# Substitutions in a minibinder for a bacterial CBS domain-containing protein

Target: MMRMKCAGELMLPLESFPYIPHWFTLRQALAELGGAAAQRSAQKCSPWIILVFDAQGLFLGIVQRQDILRGLNPGKPGRTKELASSYPTTKSDPNLSRLGFSAEKGLQEIKNHIERPISELMTPVQIMVEYNDPILLAIYLMIEHDLTFVPVMKDDRIVGVVYVEDALNEVIATVL

Starting binder: SRRRLRLPERQERKLRAFNAELRAAIREALGDPDGDEPIDDDDPAFQRAAREEYERMARRDPEQARRYLQ

All structures and outcomes here are computed predictions about the interface, not measurements.

## P8S/P38E

Q: How does P8S/P38E compare with the starting binder in predicted affinity?

A: It falls far short, with no reliable bound structure. The binder's loop residue P8 rests against target L14, while P38 has no steady contact. Losing proline's rigidity may matter at either position.

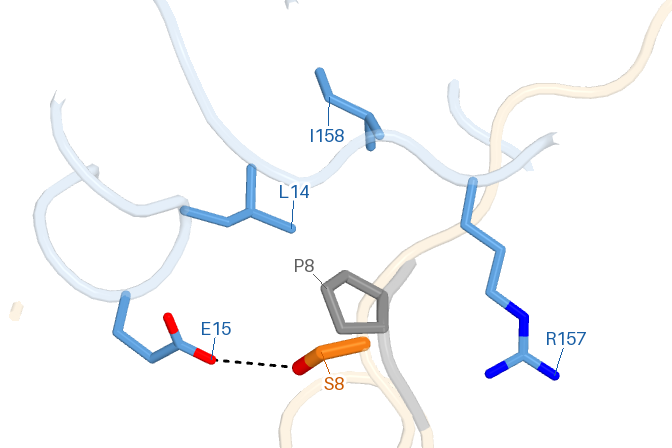
P8S near target L14 and R157, with the old side chain gray, the new one orange and target residues blue. In every panel, a dashed line is a polar contact in that particular model; a bond that most other predictions lack is treated as absent in the text.

## Q11G/E12A/L69I

Q: Is Q11G/E12A/L69I predicted to improve on the best design so far?

A: No, it is a step backward. In helix 1, G11 only grazes target Y19, and A12 loses the salt bridge to target R157. In helix 3, I69 keeps its backbone bond and adds contacts with target I20 and E32, apparently too little to compensate.

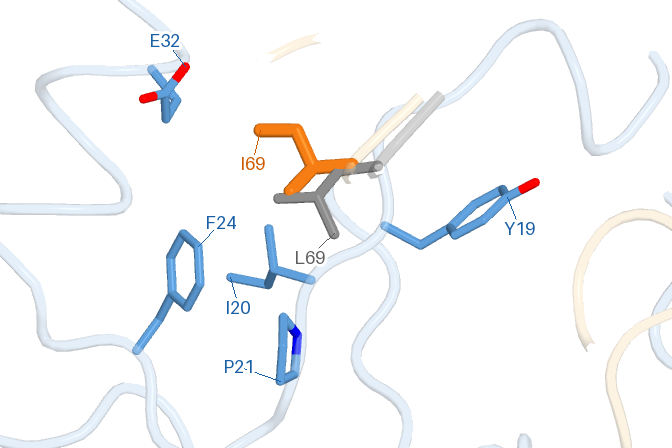
L69I beside target Y19, I20, F24 and E32.

## P8D/E37G/Y54I

Q: In brief, what is the predicted effect of P8D/E37G/Y54I?

A: A large decline, leaving the binder's placement uncertain. P8 is again replaced, and E37 has no steady contact to lose. Isoleucine lacks both the ring that Y54, in helix 2, lays against target W23 and F24 and its hydrogen-bonding hydroxyl for target E32.

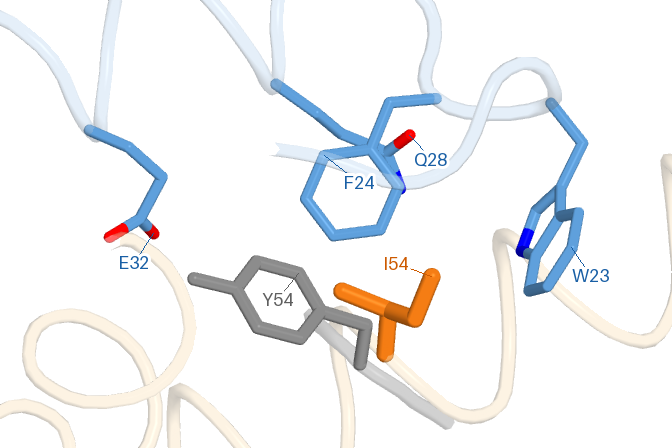
Y54I near target W23, F24 and E32.

## N19F/F46W

Q: Does N19F/F46W bring stronger predicted binding than the best design so far?

A: Yes, and both substitutions are carried forward. In helix 1, F19 gives up asparagine's hydrogen bond to the backbone of target A55 but nestles against P21, W23 and A55. In helix 2, W46 reaches target W23, which F46 does not steadily touch. Although binder F18 loses contact with W23, the pair probably buries this hydrophobic patch better.

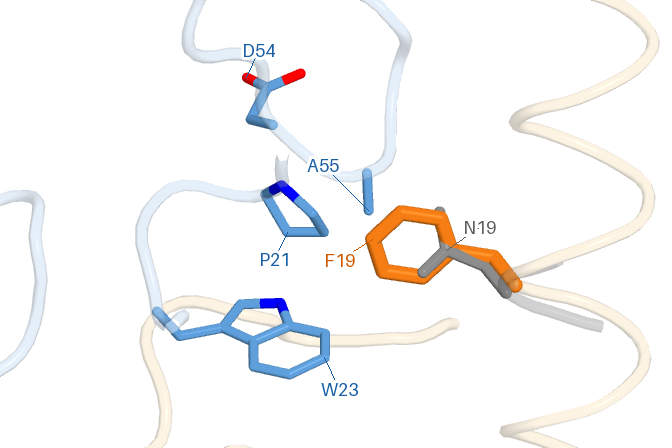
N19F beside target P21, W23 and A55.

## R4K/P8Y/F18A

Q: Is modelled binding improved in R4K/P8Y/F18A?

A: No, it declines sharply, and no dependable complex emerges. R4, P8 and F18 touch target L58, L14 and P21, respectively. Lysine keeps the charge, so the lost proline or phenylalanine seems likelier to be responsible.

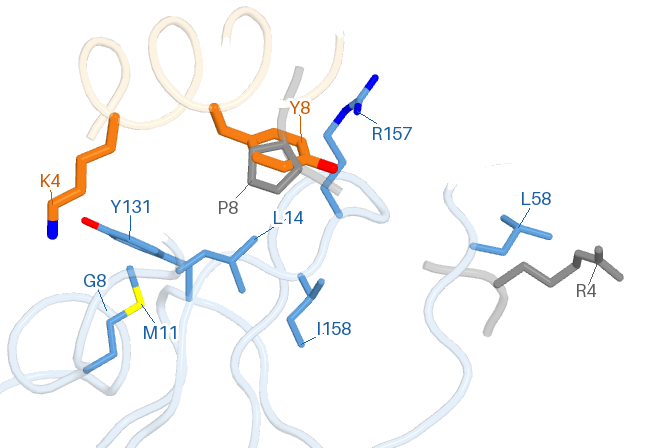
P8Y/R4K laid onto the earlier design's pose, near target L14 and L58.

## R6K/E12F/L15I

Q: Which is predicted to bind more tightly, R6K/E12F/L15I or the best design so far?

A: The best design so far. K6 keeps the backbone bonds to target D156 and I158, and I15 sits closer against target Y19, F53 and G57. F12, however, trades the salt bridge with target R157 for contact with G57. Binder E9 takes over the bridge, but perhaps less effectively.

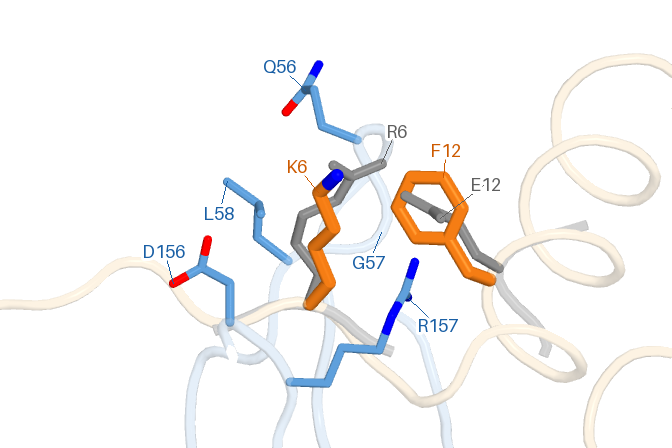
R6K/E12F near target G57, D156 and R157.

## E9K/E12K/E55Y

Q: How does the predicted affinity of E9K/E12K/E55Y compare with the best design so far?

A: It is far lower, and the bound arrangement is unresolved. Two lysines replace acids near target R157, probably turning attraction into repulsion. In helix 2, tyrosine also cannot reproduce E55's salt bridge to target R27.

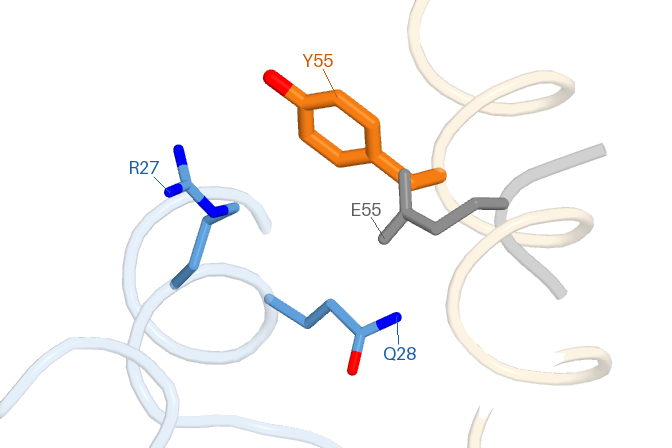
E55Y beside target R27 and Q28.

## R3Y/Q11V

Q: Is R3Y/Q11V a predicted improvement?

A: No, it loses ground. Y3 leans on target M128, giving up arginine's salt bridges to E130 and D156, an acidic pair that likely prefers a positive partner. V11 still touches target Y19, but binder Y68 loses its hydrogen bond there.

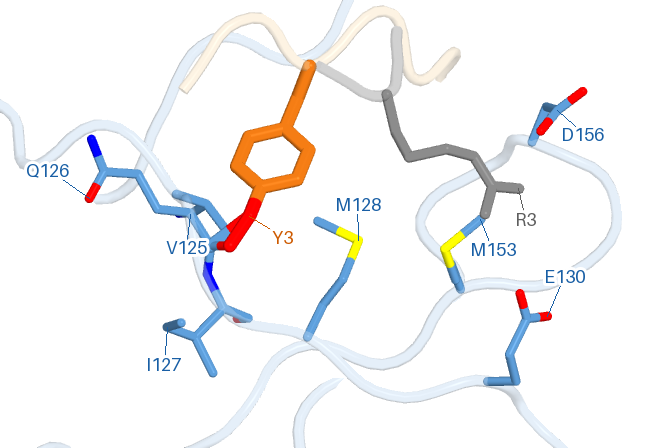
R3Y near target M128, E130 and D156.

## K14E/F19Y/Y54K

Q: What does K14E/F19Y/Y54K do to predicted binding?

A: It causes a steep decline, with no trustworthy docking geometry. Binder K14 only brushes the target. F19Y adds a hydroxyl at the hydrophobic patch around target W23, and Y54K removes a ring from target F24. Either could be costly.

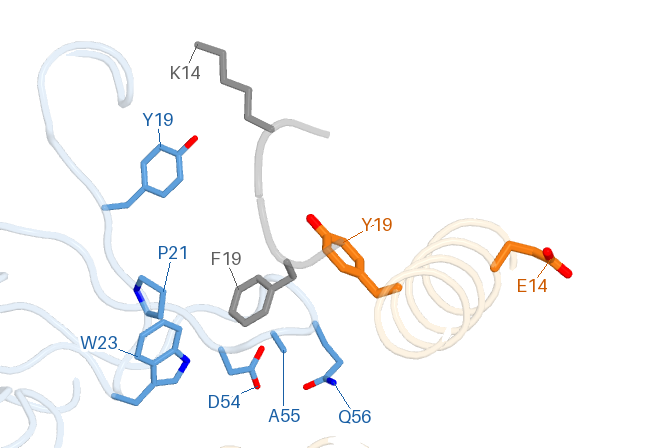
F19Y/K14E laid onto the earlier design's pose, near target Y19, P21, W23 and A55.

## E12Q/L69G

Q: Does E12Q/L69G strengthen predicted binding?

A: No, it weakens it greatly, and the binder finds no clear position. Glutamine lacks the charge for a salt bridge with target R157. Glycine removes L69's side chain from target Y19 and F24 and may loosen the backbone that bonds to Y19.

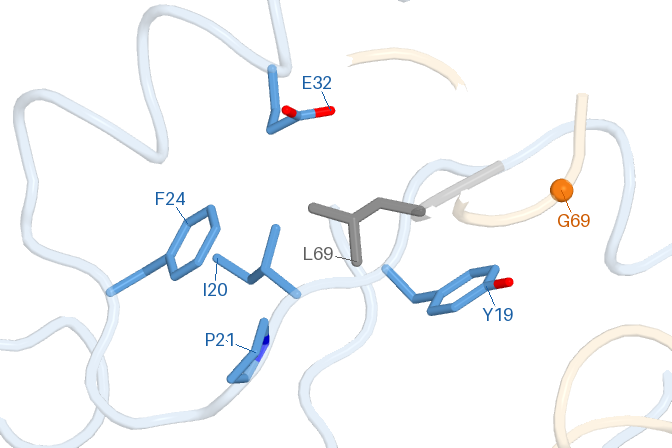
L69G laid onto the earlier design's pose, near target Y19 and F24.

## L5Y/L7D/A50F

Q: Does L5Y/L7D/A50F improve modelled binding?

A: No, it is far worse, giving no credible complex. Binder loop residues L5 and L7 form backbone bonds with the target and lie against its M128/M153 and Y19/F53 surfaces, respectively. Aspartate suits such nonpolar surroundings poorly, and phenylalanine may crowd target W23 where A50 fits.

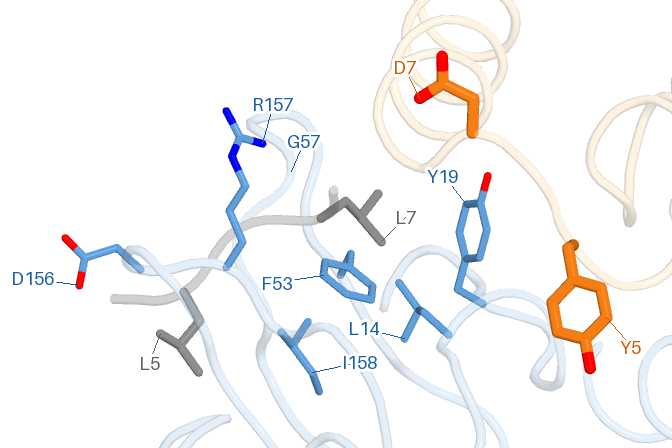
L5Y/L7D laid onto the earlier design's pose, near target Y19, F53 and D156.

## R10A/Q11R/Q64L

Q: Which has the tighter predicted binding, R10A/Q11R/Q64L or the best design so far?

A: The variant, so all three substitutions are carried forward. Q11 simply rests on target Y19, whereas the longer R11 also hydrogen-bonds to the backbone of target L14, E15 and F17. Positions 10 and 64 have no steady contact before or after, making R11 the likeliest contributor, though it is not tested alone.

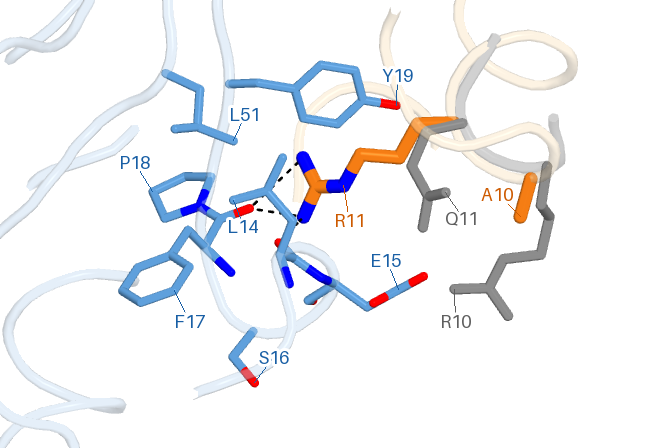
Q11R/R10A near target L14, E15, F17 and Y19.

## R6K/F19W/L69P

Q: How does R6K/F19W/L69P compare in predicted affinity with the best design so far?

A: It falls well below, without a convincing bound structure. Proline lacks the amide hydrogen that L69's backbone can offer target Y19, and tryptophan may overfill F19's site beside target W23, F53 and A55. K6 retains its backbone bonds in an earlier variant, so it is less suspect.

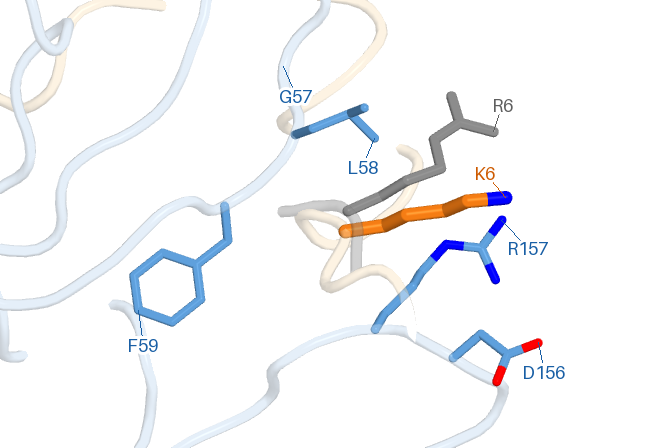
R6K near target D156 and R157.

## F19L/W46F/L64Q

Q: Is F19L/W46F/L64Q predicted to be an advance?

A: No, it is a large step backward. L19 keeps target W23 and A55 but misses F53. F46 loses hold of W23, as does binder L22, while position 64 stays clear of the target. Thinner coverage of the W23 patch is the probable cause.

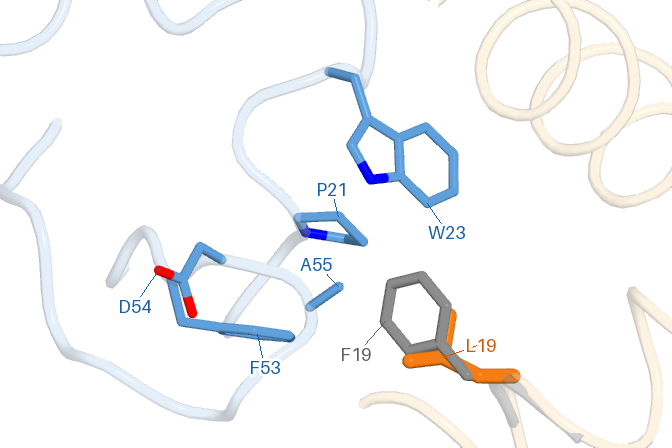
F19L beside target W23, F53 and A55.

## L7F/L22R/E55W

Q: In brief, what is the predicted consequence of L7F/L22R/E55W?

A: A large decline. F7 touches more of the target, including L14, L51 and F59, but loses the backbone bond to G57. R22 leaves target W23, and W55 merely rests on target R27 and Q28, forfeiting a salt bridge and a hydrogen bond. The added bulk apparently cannot offset these losses.

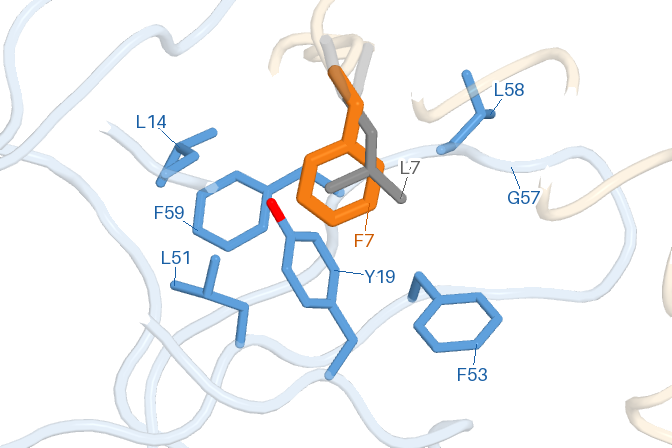
L7F among target L14, Y19, L51, F53 and F59.

## E12F/W46Y

Q: Does E12F/W46Y yield stronger predicted binding?

A: No, it is much weaker, and the binding mode is uncertain. Phenylalanine cannot form a salt bridge with target R157, and tyrosine offers target W23 a smaller ring. An earlier variant containing E12F still docks, so W46Y may contribute.

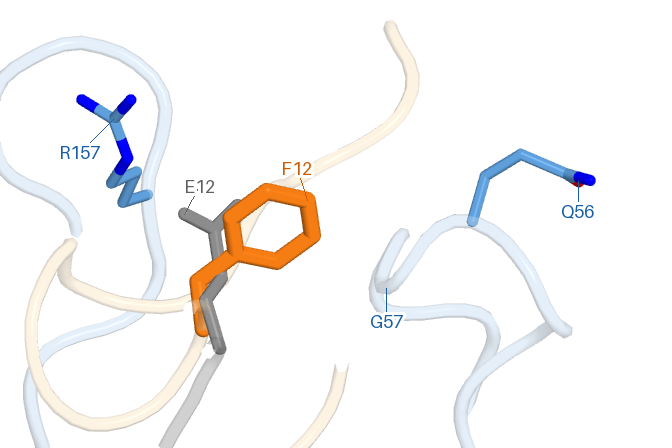
E12F near target G57 and R157.

## What this target wants

The best design overall carries R10A/Q11R/N19F/F46W/Q64L and is predicted to bind far better than the starting binder.

Final binder: SRRRLRLPEARERKLRAFFAELRAAIREALGDPDGDEPIDDDDPAWQRAAREEYERMARRDPELARRYLQ

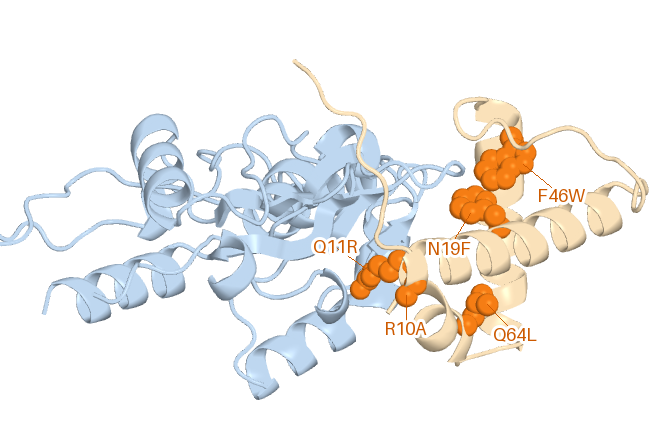
The final complex, with the target pale blue, the binder pale orange and substituted side chains as orange spheres.

Because every variant combines substitutions, preferences at single positions are inferences. The predictions favor nonpolar cover around target W23 from binder F19, L22, W46 and A50. Phenylalanine at 19 and tryptophan at 46 appear to fit best, and Y54 supplies a ring for target F24 and a hydroxyl for E32.

They also favor matched charges: binder R3 with target E130 and D156, E12 with target R157, and E55 with target R27. At position 11, arginine reaches the target backbone at L14, E15 and F17. Binder L5, R6, L7 and L69 hold the two ends through backbone hydrogen bonds, with the leucines adding nonpolar contact.

The predictions disfavor removing or reversing those charges, replacing P8, putting glycine or proline at 69, and gaining bulk at the expense of hydrogen bonds and salt bridges.